Side-chain substitutions in a minibinder for a DUF6883 domain

The target is a DUF6883 domain-containing protein from the Terrabacteria group.

Target sequence: MRDYCLNLEHDNGKHKARLFSSILGMTADDAEDLRQILLEVVKTNEVREGRKDGFGQRYTLDFAIEWQNRSATLRSGWIIDNGSKTPKLTTCYPL

Starting binder sequence: QNHKKKKKKELKKLMKEFKEFKSELAELYKEYEKEGNEKRAIAALIAFEILEEMMKELKKELN

Computed backbone of the complex, before any changes:
Amino acid sequence: MRDYCLNLEHDNGKHKARLFSSILGMTADDAEDLRQILLEVVKTNEVREGRKDGFGQRYTLDFAIEWQNRSATLRSGWIIDNGSKTPKLTTCYPL
Amino acid sequence: QNHKKKKKKELKKLMKEFKEFKSELAELYKEYEKEGNEKRAIAALIAFEILEEMMKELKKELN
């Protein structure tokens, strides 16, 4: 998961697909790790509002990931289109 | 084969855990909305979307 997220900058469309497809190799232990990461982010972080324009409202959300004695923070960018409630990933890169 | 059958069983278990987690995130979203904590409500919504996309990919493998 970390390697796929960290490579999103080089090819956004391909890296987004790689990020989500890497889940197919997960075990129950990996799913619990993901659950803990996402719950921690939701409970301790707030999104940062970005520009709103004719396309929608933008947000930034940072993910702190600790894995195999490594740590990284990923900055993810999202948009909720006008008239929608579904966030769409626009960018994701390491800090 | 036994490997493929075992992998499918593990993926179904994973899908069940993701469904439960999705419900948990939906409850957090509702709580943050009720409290007026929009920034955390949106964070919960983003986490929900990440999980939805992962479940979509997982579903392709089960089919």

Every structure and every effect on binding described here is a computed prediction, not a measurement.

The first design, F21M/E53M/M54L, outperforms the starting binder in silico. In the binder's first helix, Phe21 lies against target Arg35, Leu38 and Leu39, whereas Met21 lies against Leu34 and Arg35. In the second helix, Met53 gives up glutamate's contact with target Phe20 and grazes Leu89, while Leu54 keeps Phe20 and Ile23 but loses Leu34. Removing a charge from this nonpolar surface may help, though no substitution is isolated. All three are carried forward as the parent sequence.

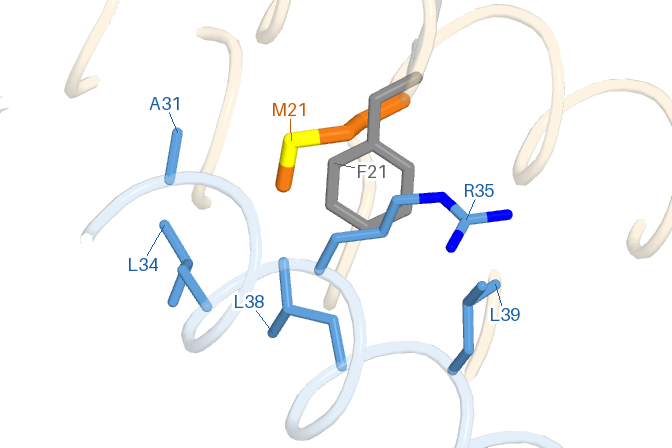
F21M beside target Leu34, Arg35, Leu38 and Leu39, with the old side chain gray, the new one orange and target residues blue. Only one of the repeated predictions is pictured each time, with dashes for its possible hydrogen bonds; some don't hold up in repeat predictions, and the text doesn't count them.

E10L/L28K/M53E scores far below the parent sequence. Leucine cannot replace the hydrogen bond from binder Glu10 to the backbone of target Ala28. Lys28 only brushes target Lys43, against which Leu28 had packed, and Glu53 finds no stable partner. The loss is plausibly cumulative.

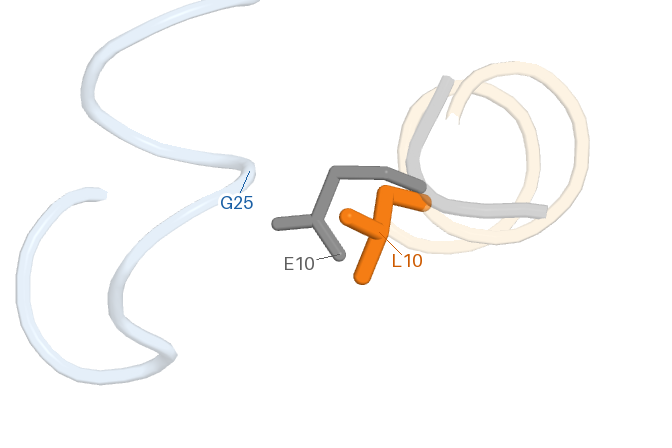
E10L near target Gly25, with the old binder laid onto the new pose.

With F18V/A44T/E49Q, the design scores level with the parent sequence, which is retained. Binder Val18 loses phenylalanine's contact with target Leu34. Thr44 skims target Val42 as alanine did, and Gln49 preserves the packing on target Trp78 and Pro87. New hydrogen bonds elsewhere, to the backbone of target Val42 and Val47, may offset the losses.

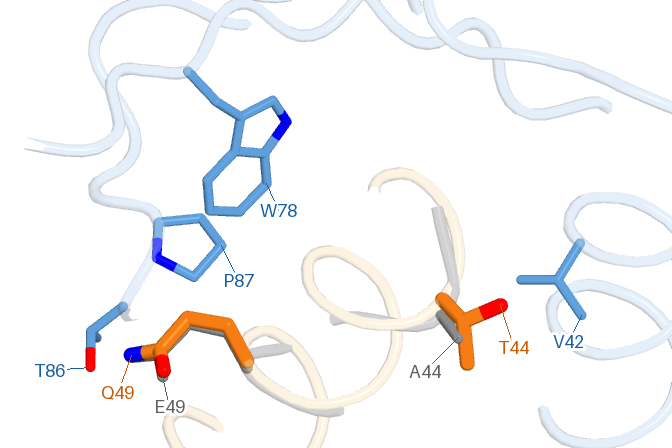
E49Q and A44T with target Val42, Trp78, Thr86 and Pro87.

L14M/E24Q/I42W underperforms severely in silico, and no reliable binding mode emerges. In the parent sequence, Leu14 rests on target Met26 and Ala31, Glu24 forms a salt bridge with target Arg35, and Ile42 meets target Val47 and Tyr59. Glutamine lacks the charge for that bridge and tryptophan may be too bulky, but the cause cannot be assigned.

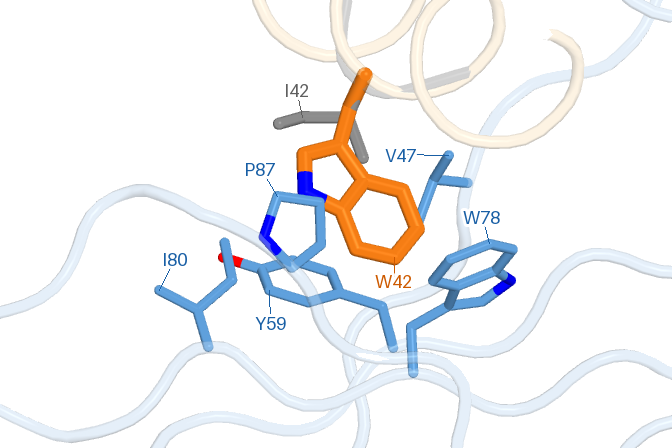
I42W among target Val47, Tyr59, Trp78, Ile80 and Pro87.

M53K alone is predicted to destabilize the complex. The binder's light touch on target Leu89 disappears, and lysine makes no lasting contact in its place. Since glutamate also appears here in lower-scoring designs, the site seems to prefer an uncharged, nonpolar side chain.

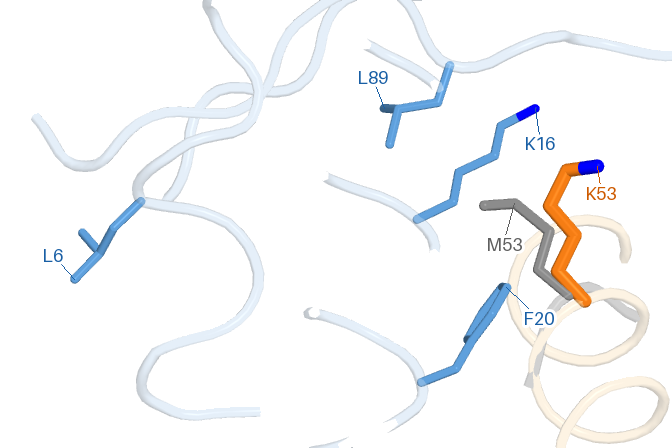
M53K near target Leu6, Lys16, Phe20 and Leu89.

L14S/L28H/L58F scores below the parent sequence. Binder Ser14 trades leucine's packing on target Met26 and Ala31 for contact with Ala28, including a hydrogen bond to its backbone. His28 meets target Val42 instead of Lys43, and Phe58 reaches target Thr27 and Ala28 from a previously unengaged position. These additions apparently do not repay the lost packing.

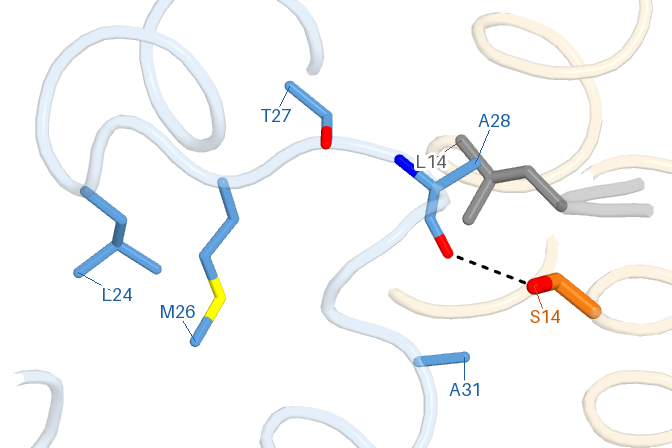
L14S with target Met26, Thr27, Ala28 and Ala31.

K39H/A44Y/I46V is predicted to destabilize the complex greatly, leaving no dependable pose. In the parent sequence, Lys39 leans on target Val47, Ala44 sits just beside target Val42, and Ile46 spans target Leu61, Trp78 and Pro87. Tyrosine could crowd the helix away while the shorter valine leaves a gap, although neither effect is established.

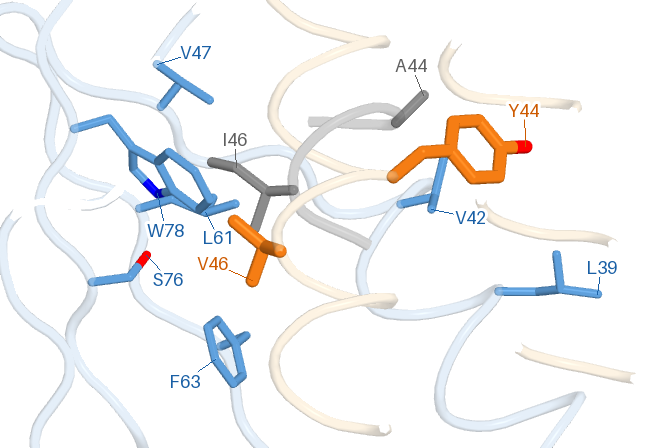
I46V and A44Y with target Val42, Val47, Leu61 and Trp78.

The F18L/E49Y/L58Q design underperforms in silico. Binder Leu18 keeps only a marginal contact with target Leu34, and Tyr49 lies on target Thr86 and Pro87, abandoning Trp78. Gln58 adds a hydrogen bond to the backbone of target Ile23, but binder Leu14 loses target Ala31. Once more, an added polar contact seems a poor exchange for nonpolar ones.

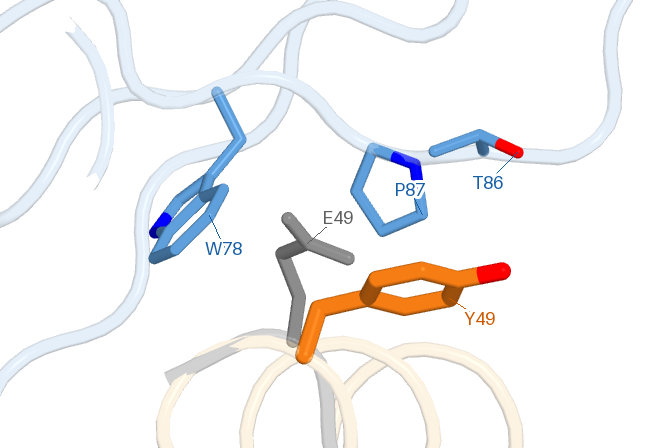
E49Y beside target Trp78, Thr86 and Pro87.

On its own, F18A scores below the parent sequence. The binder's methyl group cannot reach target Leu34 as the ring did, and neighbouring Glu17 loses target Ala31. Nonpolar bulk at position 18 therefore appears useful, although the earlier valine design suggests that a smaller residue can be tolerated alongside other changes.

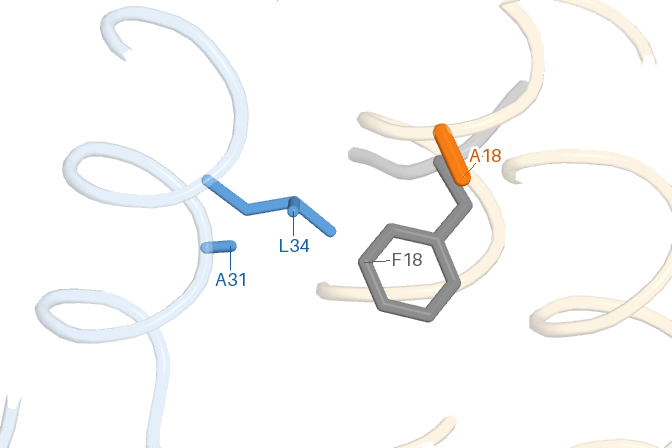
F18A with target Ala31 and Leu34.

For K39R/A44E/E49Q, the prediction is a strongly destabilized complex. Binder Arg39 only skirts target Asn45 and Val47, loosening lysine's contact with the latter, and Glu44 presses a charged side chain against target Val42. Gln49 retains target Trp78 and Pro87 and adds Thr86. As E49Q was tolerated earlier, suspicion falls on the other two substitutions, particularly the carboxylate beside a nonpolar residue.

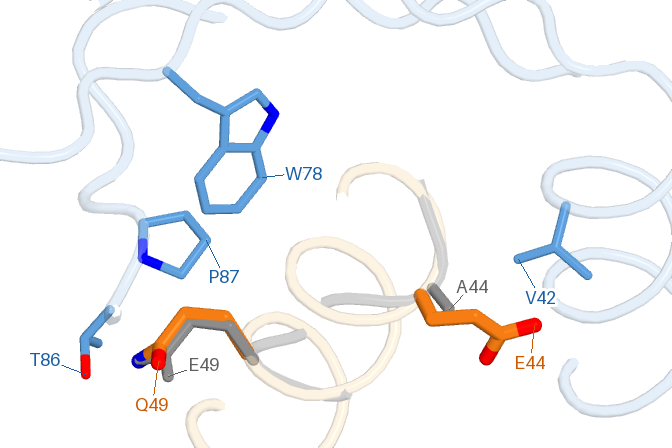
E49Q and A44E with target Val42, Trp78, Thr86 and Pro87.

The single substitution L25F is predicted to stabilize the complex. Leu25, in the binder's first helix, scarcely reaches target Leu39 and Val42, but phenylalanine packs against both and against Leu38. The broad ring probably covers a hydrophobic patch on this target helix that leucine left underfilled. Binder Met53 also gains contact with target Trp78. This design becomes the parent sequence.

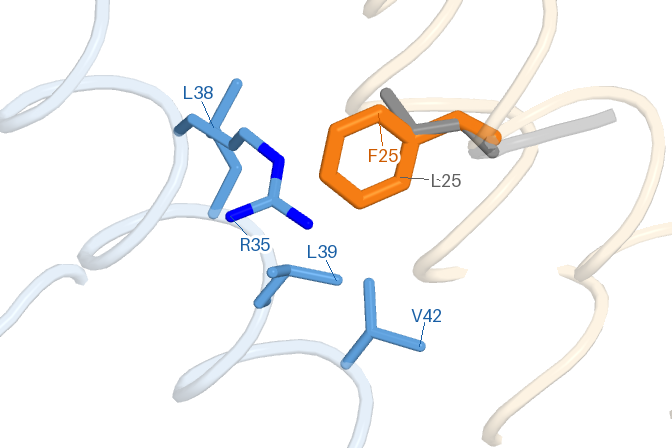
L25F against target Arg35, Leu38, Leu39 and Val42.

K7R/M21Y/L54Q performs about as well in silico as the parent sequence and is not carried forward. Binder Arg7 replaces a faint contact with target Leu24 by a hydrogen bond to the Met26 backbone. Tyr21 keeps target Ala31 and Arg35, loses Leu34 and hydrogen-bonds to Glu32, while Gln54 meets target Phe20 in place of Ile23. Here polar gains and packing losses seem to cancel.

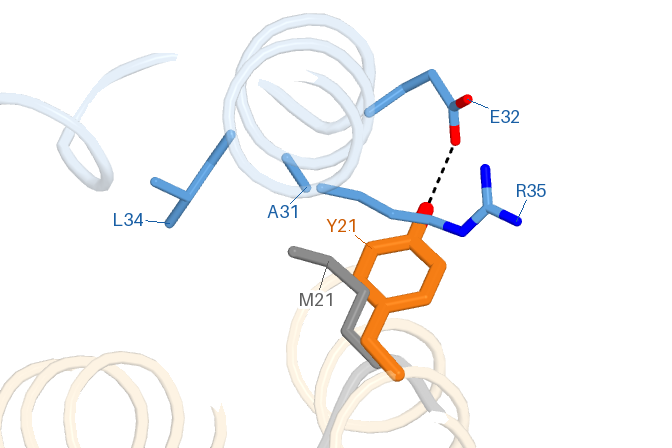
M21Y with target Ala31, Glu32, Leu34 and Arg35.

F25K/I50Q/L54M underperforms by a wide margin in silico. Binder Lys25 hydrogen-bonds to the backbone of target Val42 but surrenders the ring's packing. Gln50 keeps target Trp78 and loses Phe63, and Met54 moves from target Ile23 to Phe20 and Leu38. The binder as a whole shifts, plausibly because two hydrophobic anchors have become polar.

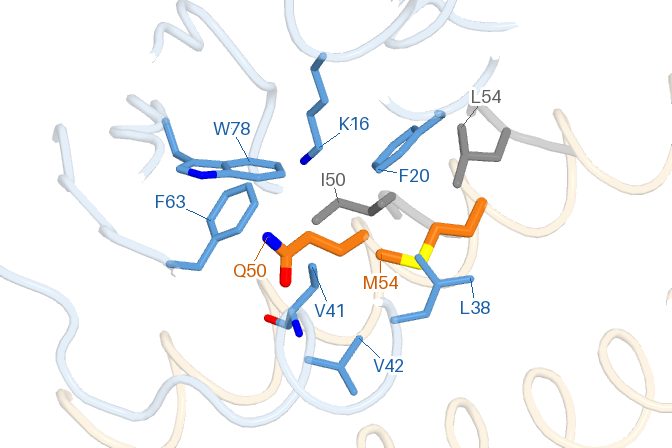
I50Q and L54M among target Phe20, Leu38, Phe63 and Trp78.

E24Q/R40L/I50R scores far below the parent sequence, with no credible bound arrangement. The substitutions remove the charge that pairs binder Glu24 with target Arg35 and the side chain by which binder Arg40 hydrogen-bonds to the backbone of target Lys43. They also put a charge where Ile50 packed on target Phe63 and Trp78. Any of these could be costly.

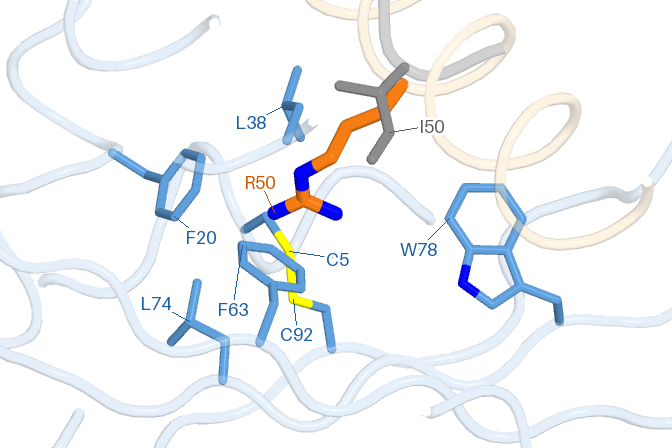
I50R among target Phe20, Leu38, Phe63 and Trp78.

E17K/F25L/E57K leaves the predicted stability about unchanged, and the parent sequence stays. Binder Leu25 again only grazes target Leu39 and Val42, while Lys57 keeps target Phe20 but loses Ile23. Lys17 leaves target Ala31 for a salt bridge with Glu32, though it also nears the like-charged Arg35. That bridge may compensate for the missing ring.

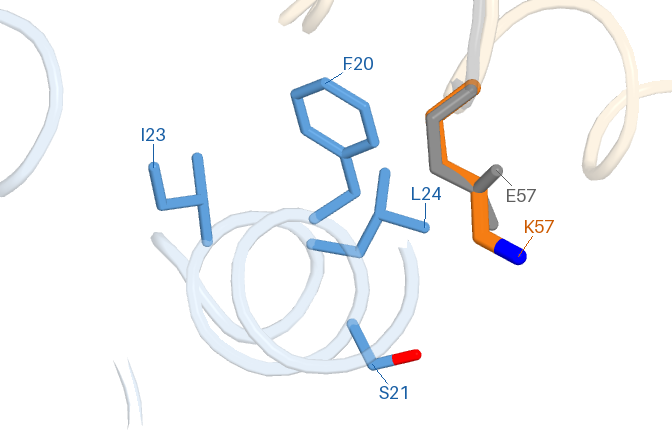
E57K near target Phe20, Ser21, Ile23 and Leu24.

K60R scores on a par with the parent sequence and is not adopted. Binder Lys60 hardly reaches target Phe20, and arginine has no persistent contact. Exchanging one positive side chain for another at the rim evidently matters little.

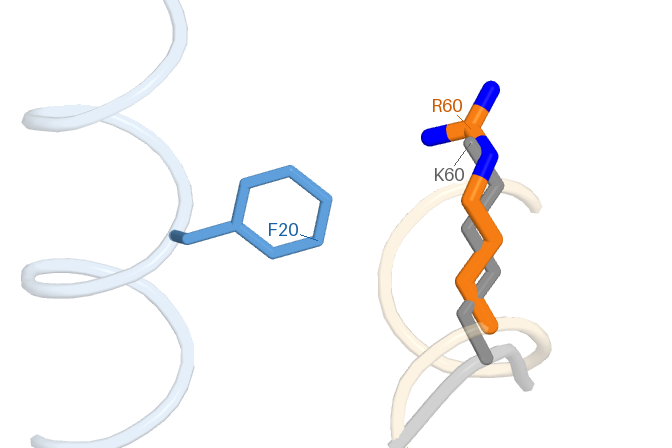
K60R beside target Phe20.

E17Y/F25I/E49N is predicted to destabilize the complex substantially. Binder Tyr17 rests on target Ala31 as glutamate did, but Ile25 holds only Leu38 of the target's Leu38, Leu39 and Val42 patch. The shorter Asn49 hydrogen-bonds to the backbone of target Pro87 and loses Trp78. Reduced coverage by both binder helices is a likely explanation.

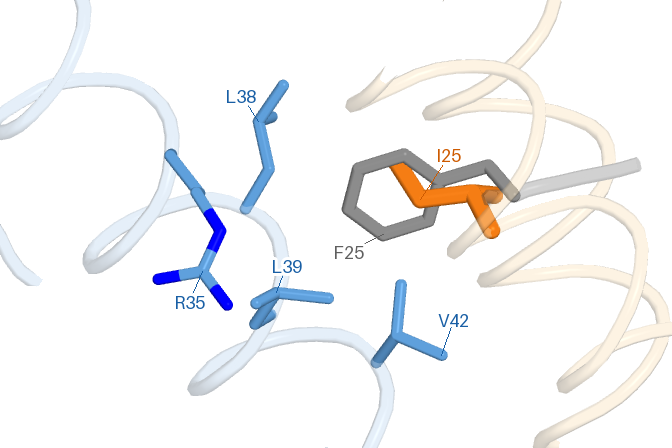
F25I with target Arg35, Leu38, Leu39 and Val42.

In silico, F25M/E38R/A47L underperforms heavily. Binder Met25 retains only target Leu39. Arg38 ends an unfavourable approach of binder Glu38 to target Glu49, yet merely brushes target Tyr59. Leu47 extends from target Leu38 to Val42 and Phe63, while binder Ala43 and Ala44 both lose Val42. The larger residue may prop the second helix away from the surface.

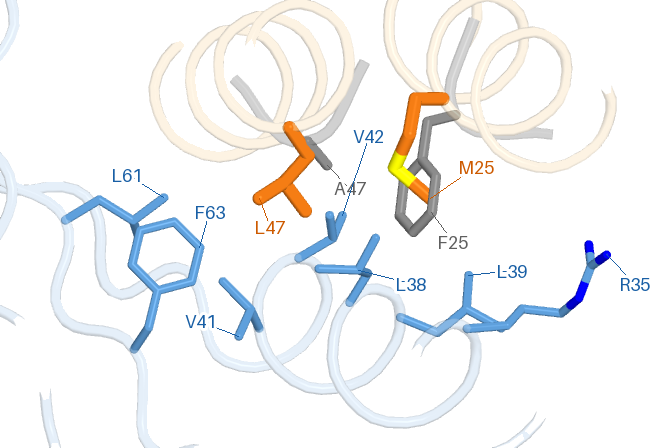
F25M and A47L among target Leu38, Leu39, Val42 and Phe63.

L45A/E49Q/K60R scores above the parent sequence and replaces it. Binder Ala45 still meets target Pro87, Gln49 keeps target Trp78 and Pro87, and Arg60 remains unengaged. Elsewhere, binder Glu33 gains a salt bridge with target Lys85 and Phe18 gains target Ile23 and Ala31, while binder Ile46 loses target Leu61. K60R alone was neutral, so the smaller residue at 45 or the lost charge at 49 may allow better seating, but the direct contacts do not explain the gain.

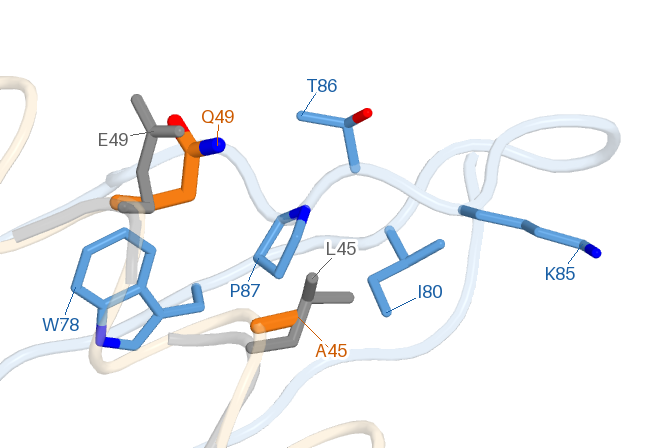
E49Q and L45A with target Trp78, Lys85, Thr86 and Pro87.

The best design overall is thus F21M/L25F/L45A/E49Q/E53M/M54L/K60R, which far outperforms the starting binder in silico and has a confidently predicted interface.

Final binder sequence: QNHKKKKKKELKKLMKEFKEMKSEFAELYKEYEKEGNEKRAIAAAIAFQILEMLMKELKRELN

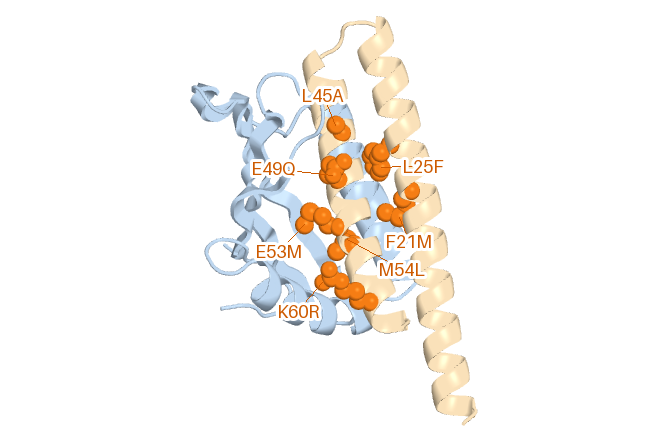
The whole final complex, with the target pale blue, the binder pale orange and side chains that differ from the start shown as orange spheres.

For this target, the predictions favor broad hydrophobic coverage by two helices. On the binder's first helix, they favor phenylalanine at 25, over target Leu38, Leu39 and Val42, and a large nonpolar residue at 18, near target Ile23, Met26 and Ala31. Binder Leu14 and Met21 extend this surface. On the second helix, Ile42, Ile46 and Ile50 cover target Tyr59, Val47, Trp78 and Phe63, and methionine is preferred to a charged residue at 53, beside target Leu89. Single substitutions support the choices at 18, 25 and 53, while the rest are inferred from combined changes and modelled contacts.

The favored designs keep small side chains at binder positions 44 and 47, and the best has alanine at 45 and glutamine at 49, long enough to reach target Trp78. Its polar links join binder Glu24 to target Arg35, binder Glu33 to target Lys85, and binder Arg40 to the backbone of target Lys43. The predictions argue against polar or charged residues at 25 and 50, charge at 44 and 53, and added bulk at 42, 44 and 47. In these models, a new hydrogen bond at best makes up for the hydrophobic packing it displaces.